# A nanobody against a DUF7281 domain

The binder covers a largely helical patch of a DUF7281 domain-containing protein from Pseudoalteromonas, where nonpolar side chains lie among glutamines. All structures and binding effects here are computed predictions, not measurements.

Target: MYSKGAKALQAAWLATKKPMIYFGDFDAKGVSIAMHEHYSSILLPSFNLVEQHATAAMLPDKQLPFIAKIQKYKVSSAFQPYLQLLCQQLKSLRQQRMQNLPLVAIFLRG

Starting nanobody: QVQLQESGGGLVQAGGSLRLSCAASGSTLSNYAVGWYRQAPGKEREFVAGIGSSGGTRYADSVKGRFTISRDNDTVYLQMNSLKPEDTAVYYCAAVYTGFTGDSDGEIYWGQGTQVTVSS

In silico complex, binder last:
């Protein structure tokens, strides 16, 4: 949670309309953070690469609440396949598994 | 709106088995991710197992190898084998929509719970 000063600075940054790009683990918690903290995009490998490398292992036990939070947002058509992998197949991808993969910025909202 | 109902709880001796069921009234669970949670007296509710709408599964470390979550279109099951007294708790199912139609309220639907008691 931001301090009072940090929250004011975030508001000023958003008023300049500069894009905020999230980079972190690809899981329901990470996507929920990116959406709640007003990021415009998430930095991920292309969908085919994420699909190849995503695993069911090591997902945090409490992902269902974050999946629920994600469902409140209208998401871009480019991000929809990523959400299906995450929410319907319960697969994720940790940052360390992305380290040699090309990354692209995927718009979160449509 | 989804109303969930658990069944299959009861009293069992250690080493025994129970099968819990979770169903939605008047609907199917086919587009829902479903999780089982449990709460023992004096403890916080904890995750047990989850299953995605397309079949991916997750388990808490304390139940891996003993519990199996599964589903058909209408019902989600938790097969609980090799039960221990430590598994004694009220078990709840929870469901979240995963259809991405834009109409979801973003809420988790909870059942009322079913008691599992494992005696030594």
């Amino acid at each position: 949670m931001y301090s009072k000063g940090a929250k004011a600075l975030q508001a000023a940054w958003l008023a300049t309309k500069k894009p905020m790009i999230y980079f972190g683990d690809f899981d329901a918690k990470g996507v929920s953070i990116a959406m709640h903290e007003h990021y415009s995009s998430i930095l991920l490998p292309s969908f085919n690469l994420v699909e190849q490398h995503a695993t069911a292992a090591m997902l945090p036990d409490k992902q269902l609440p974050f999946i629920a939070k994600i469902q409140k947002y209208k998401v871009s058509s480019a991000f929809q396949p990523y959400l299906q992998l995450l929410c319907q197949q319960l697969k994720s991808l940790r940052q360390q598994r992305m380290q040699n993969l090309p990354l692209v910025a995927i718009f979160l909202r449509g | 709106q989804v109303q969930l109902q658990e069944s299959g709880g009861g009293l069992v001796q250690a080493g025994g088995s129970l099968r819990l069921s979770c169903a939605a009234s008047g609907s199917t669970l086919s587009n829902y991710a479903v999780g089982w949670y449990r709460q023992a007296p004096g403890k916080e509710r904890e995750f047990v197992a989850g299953i995605g709408s397309s079949g991916g599964t997750r388990y808490a470390d304390s139940v891996k190898g003993r519990f199996t979550i599964s589903r058909d279109n209408d019902t989600v099951y938790l097969q609980m084998n090799s039960l221990k007294p430590e598994d004694t708790a009220v078990y709840y199912c929870a469901a979240v929509y995963t259809g991405f139609t834009g109409d979801s309220d973003g809420e988790i639907y909870w059942g009322q719970g079913t008691q599992v008691t494992v005696s030594s």

Numbering runs sequentially along each chain, without an antibody scheme. Initially, the binder's framework meets target D61 and L64, its CDR2 loop reaches A56, Q88 and L90, and its CDR3 loop lies across L64 to Q71 and L83 to Q88. Substitutions are always in the binder. Each mutant is made from and compared with the reference, the best design so far.

## CDR3 aromatics

Q: What does Y97N+F100Y do?

A: Predicted affinity falls sharply. Binder Y97 only grazes target Q71, but F100 rests against Q71, L83, Q84, C87 and Q88. Tyrosine's hydroxyl may suit this partly nonpolar site poorly, though the mutant has no reliable pose and either substitution could be responsible.

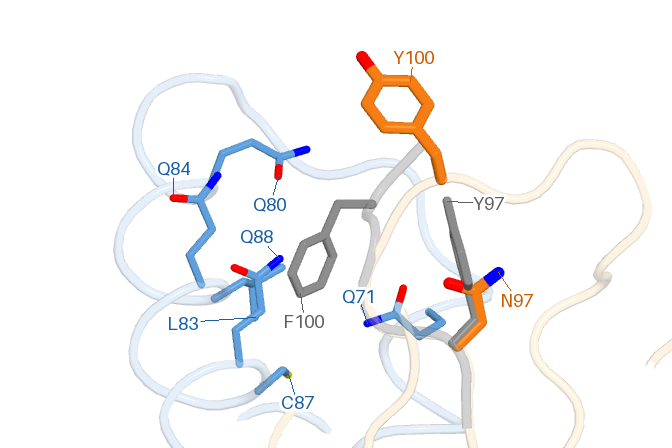
Y97N+F100Y overlaid on the reference pose near target Q71, L83 and C87, with old side chains gray, new ones orange and target residues blue. The close-ups each come from a single predicted structure, whose polar contacts are dashed; some don't hold up in repeat predictions, and the text doesn't count them.

Q: How does Y97F+G106D fare?

A: It ranks far worse. In CDR3, position 97 loses its hydroxyl, while G106, which skims target A68, K69, Q71 and K72, gains bulk and charge. With the mutant's placement uncertain, contacts cannot explain the loss.

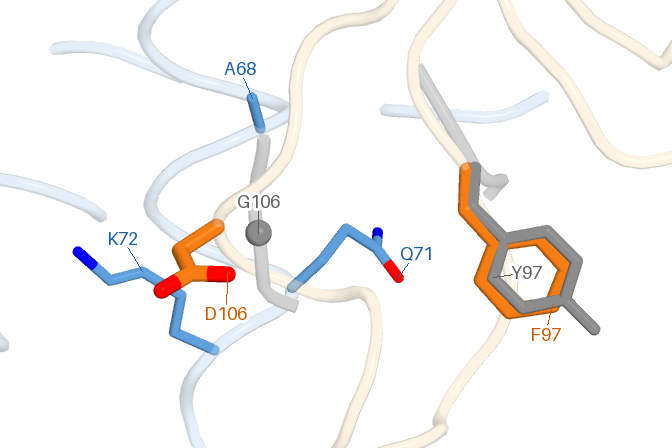
Y97F+G106D on the reference pose, near target A68, Q71 and K72.

## CDR2 and CDR3 contacts

Q: What follows from S53T+R58L in CDR2?

A: Predicted affinity rises greatly, and this becomes the reference. Binder R58 hydrogen-bonded to the backbone of target A56 and L90 and lay against both. L58 trades those bonds for broader packing on A56, A57, P60, Q63 and L90, a mostly nonpolar surface that plausibly suits leucine. At binder position 53, the backbone hydrogen bond shifts from target Q88 to C87, and threonine leans on Q88.

Elsewhere, binder G56 gains a backbone bond to target Q88 as T98 loses one, and binder F100 reaches target V75. Neither substitution can take sole credit.

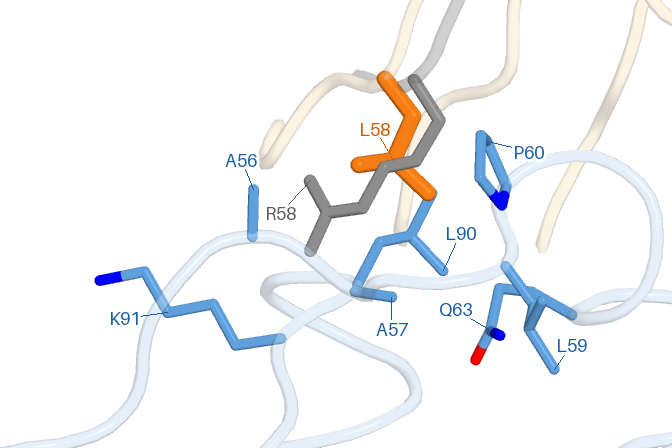
R58L beside target A56, A57, P60, Q63 and L90.

Q: What about T98I+G106A in CDR3?

A: The mutant ranks worse. Binder I98 still touches target C87 but lacks the hydrogen bond that T98's backbone now makes to Q84. Binder A106 presses on target A68 and Q71, while the F100 contact with target V75 and the S104 contact with target Q71 disappear. Added bulk may displace the loop.

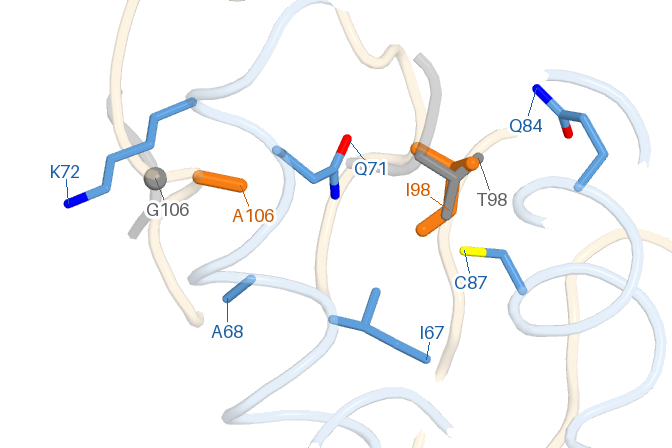
T98I+G106A beside target A68, Q71, Q84 and C87.

Q: How does L58G+F100Y compare?

A: Predicted affinity drops steeply, and no dependable pose emerges. Glycine removes the CDR2 side chain covering target P60 and L90. Binder F100 now nestles among target I67, I70, Q71, V75, L83 and C87, its backbone bonded to V75 and Q80, and a hydroxyl may be costly to bury there. Either change could matter.

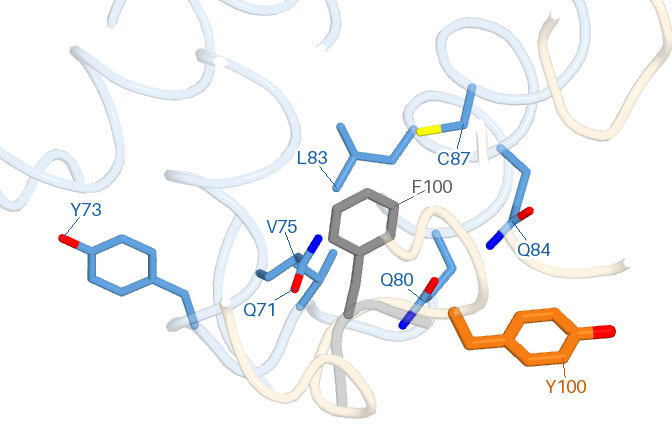
F100Y on the reference pose, near target Q71, V75, L83 and C87.

Q: What is the effect of G55S+Y59F in CDR2?

A: The ranking is essentially unchanged, so the reference stays. Binder S55 loses glycine's backbone bond to target Q88 and merely brushes that residue, while position 59 grazes target P60 with either ring. That bond and the tyrosine hydroxyl appear dispensable, unless their effects cancel.

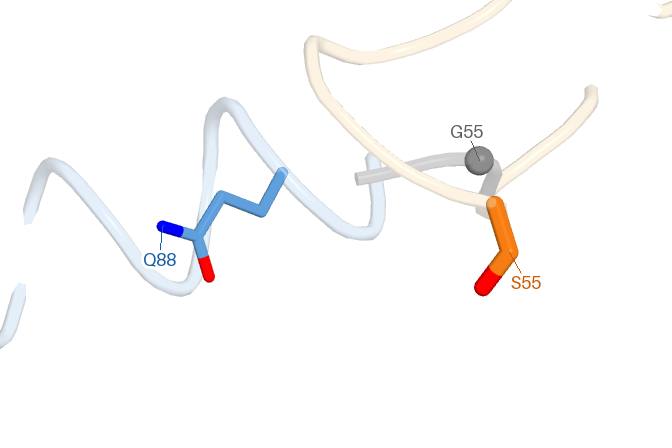
G55S beside target Q88.

Q: What happens with G56Y+A94K?

A: It ranks far worse, with no trustworthy pose. Binder G56 bonds backbone to backbone with target Q88, and a ring could distort that CDR2 geometry. Alternatively, lysine may fit poorly at the base of CDR3, where A94 lightly touches target L64.

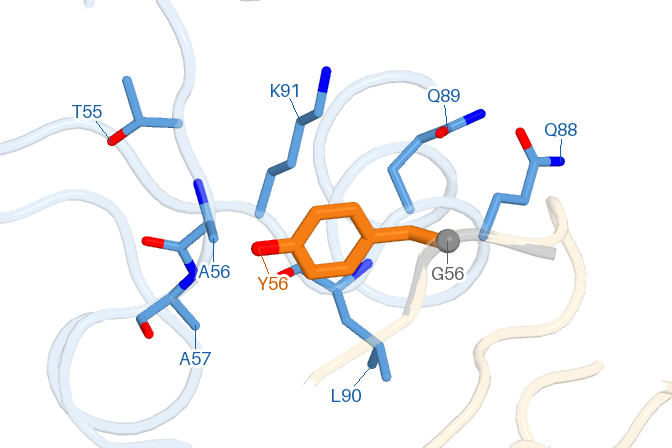
G56Y on the reference pose, near target Q88, Q89 and L90.

Q: Where does G52D+T53V rank?

A: Far worse, and its binding mode is unresolved. In CDR2, G52 skirts target C87, Q88 and L90, perhaps leaving no room for a carboxylate. Valine keeps the shape of T53, whose backbone bonds to target C87, but removes a hydroxyl that might stabilize the loop.

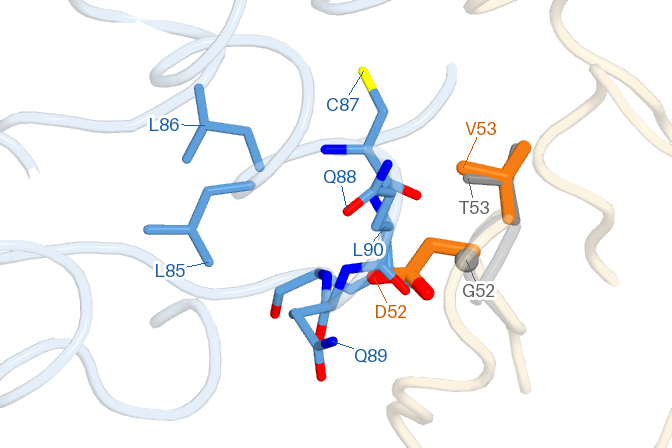
G52D+T53V on the reference pose, near target C87, Q88 and L90.

Q: What comes of G56S+D105W?

A: Predicted affinity falls a long way, leaving the pose uncertain. Even serine restricts the backbone more than binder G56, which bonds to target Q88. Binder D105 has no consistent target contact, so any harm from tryptophan might come through reshaping CDR3.

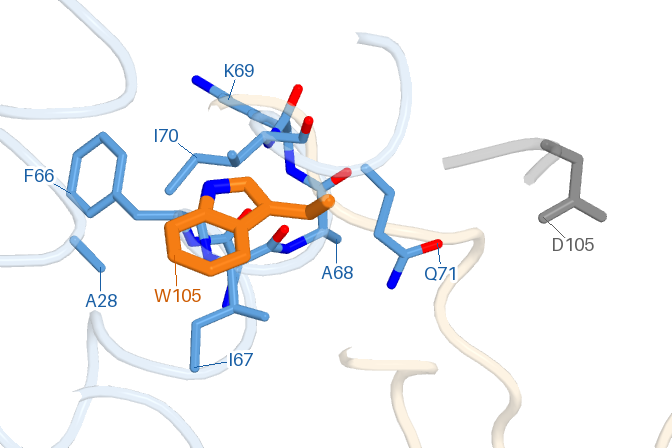
D105W on the reference pose, near target P65, A68 and Q71.

Q: And G56Q+F100W?

A: This mutant ranks far worse and cannot be placed reliably. Binder position 56 again loses glycine's flexibility beside target Q88. Tryptophan's larger ring may also overfill the space that binder F100 occupies between target V75, L83 and C87.

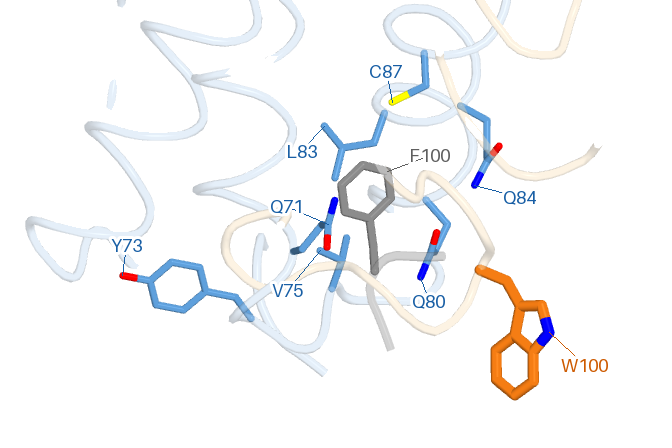
F100W on the reference pose, near target Q71, V75, L83 and C87.

Q: What does Y97H+G102I in CDR3 change?

A: Predicted affinity is much lower, without a settled pose. Binder Y97 now hydrogen-bonds to target Q71 through its backbone, which histidine could also do in principle. Binder G102 skims target Q71 to K74, where a branched residue might strain the loop. The cause remains open.

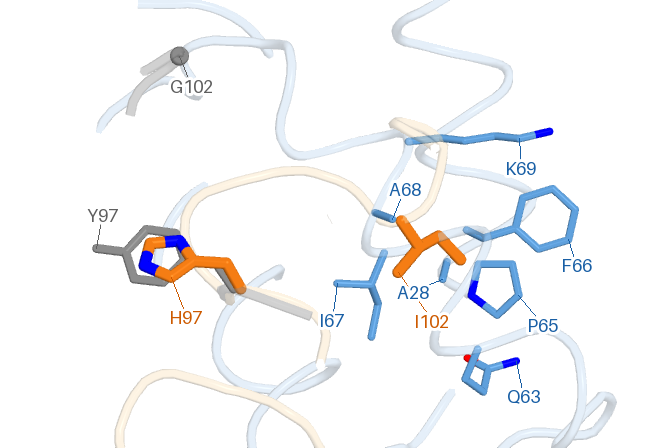
Y97H+G102I on the reference pose, near target P65, I67 and A68.

## Across the three loops

Q: How does V34I+T53I perform?

A: It ranks far worse, with no credible pose. Binder V34, in CDR1, hardly reaches target L64, so enlarging it may instead disturb the nanobody's core. In CDR2, isoleucine, like valine earlier, removes the T53 hydroxyl beside target C87 and Q88.

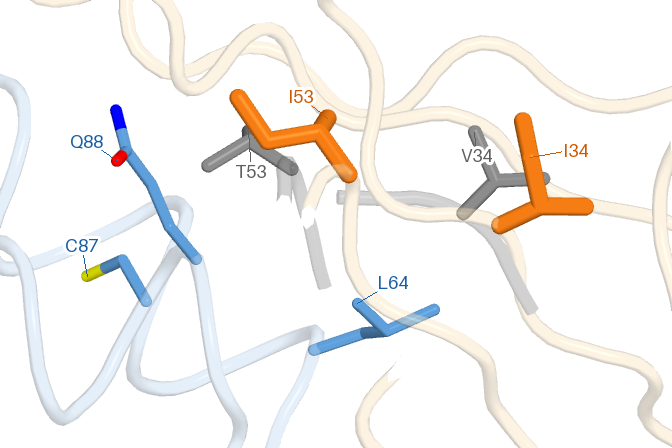
V34I+T53I on the reference pose, near target L64, C87 and Q88.

Q: What results from Y97Q+G106R in CDR3?

A: A large fall in predicted affinity and an uncertain pose. Binder position 97 loses its ring near target Q71. Arginine at binder position 106 brings bulk and positive charge toward target K72, though losses alongside aspartate and alanine there suggest size or backbone freedom over charge.

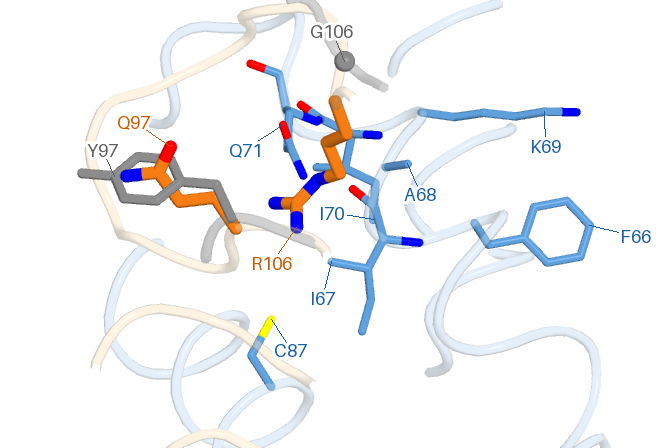
Y97Q+G106R on the reference pose, near target A68, K69 and Q71.

Q: What does A33V+G50A do?

A: Predicted affinity rises, making this the reference. In CDR1, A33 only grazed target L64 and C87, whereas V33 sits against L64, I67, C87 and L90. In CDR2, A50 adds a faint touch of target L64 to glycine's slight contact with L90. The pair probably fills a hydrophobic gap. Valine shows the clearer contact gain but is not tested alone.

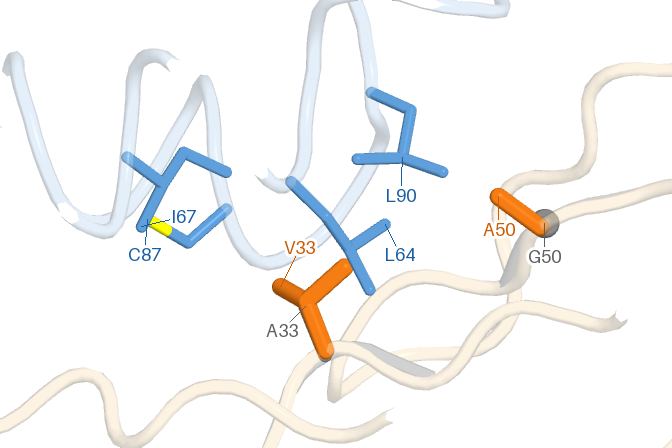
A33V+G50A beside target L64, I67, C87 and L90.

Q: How does G52E+G106S fare?

A: It ranks far worse, and no firm pose is found. Two binder glycines acquire side chains, G52 near target C87, Q88 and L90, and G106 near A68, Q71 and K72. Crowding at either would fit the earlier mutants.

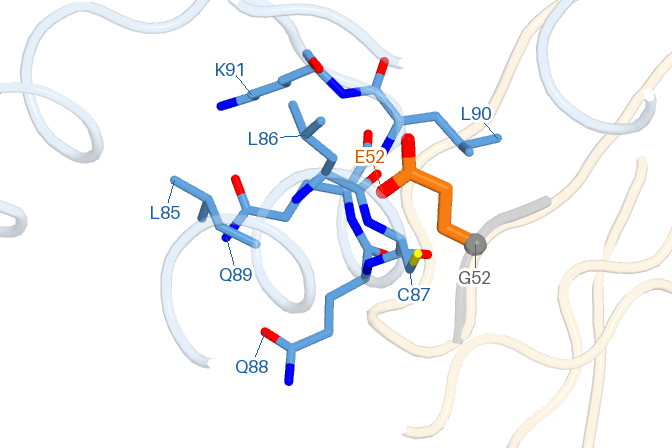
G52E on the reference pose, near target C87, Q88 and L90.

Q: What happens with A95P+F100L in CDR3?

A: Predicted affinity falls heavily, and the pose is unreliable. Binder A95 scarcely touches target L64, but proline could disrupt the strand entering the loop. Leucine at position 100 stays hydrophobic yet may fill the site around target I70, V75 and L83 less well than a flat ring.

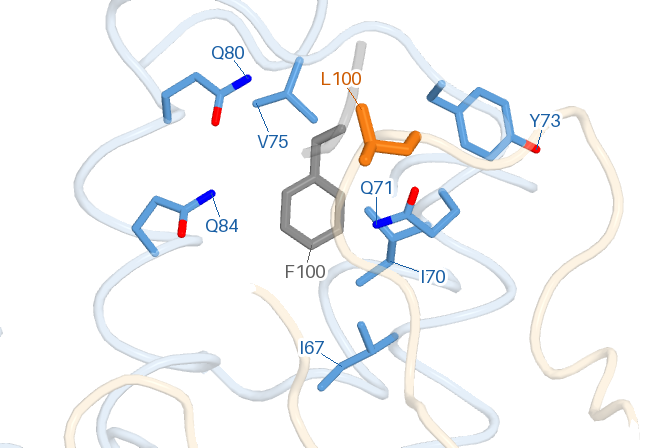
A95P+F100L on the reference pose, near target I70, Q71 and V75.

## What the target wants

The best design carries A33V+G50A+S53T+R58L. It ranks far better than the start, and its interface is predicted with confidence.

Final nanobody: QVQLQESGGGLVQAGGSLRLSCAASGSTLSNYVVGWYRQAPGKEREFVAAIGTSGGTLYADSVKGRFTISRDNDTVYLQMNSLKPEDTAVYYCAAVYTGFTGDSDGEIYWGQGTQVTVSS

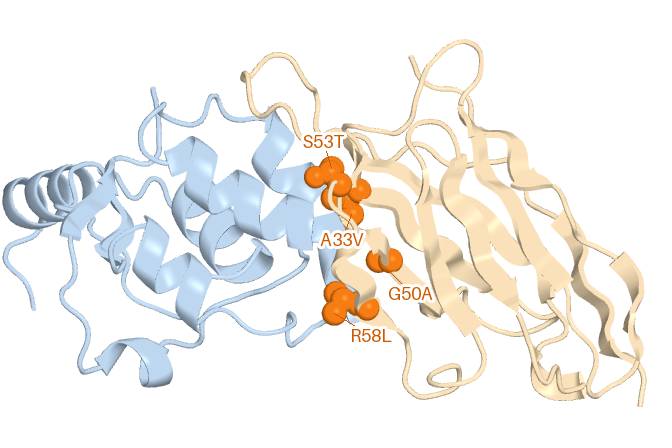
The final complex, with the target pale blue, the binder pale orange and side chains differing from the start as orange spheres.

The predictions favor modest hydrophobic side chains on the target's nonpolar surface: binder V33 against L64, I67, C87 and L90, with A50 nearby, and binder L58 against P60 and L90. They also favor keeping binder F100 among target I67, I70, V75, L83 and C87. Binder F47, V96 and I108 extend the cover from target P60 to A68.

Polar recognition relies on the binder's backbone: T53 bonds to target C87, S54 through G56 to Q88, Y97 to Q71, T98 to Q84, and F100 to V75 and Q80.

The predictions argue against adding side chains at binder G52, G56, G102 or G106, putting aliphatic residues at 53 or 98, stripping L58, or replacing Y97 or F100, even conservatively. Positions 55 and 59 appear more tolerant. Since every substitution comes paired with another, each single-position preference remains an inference.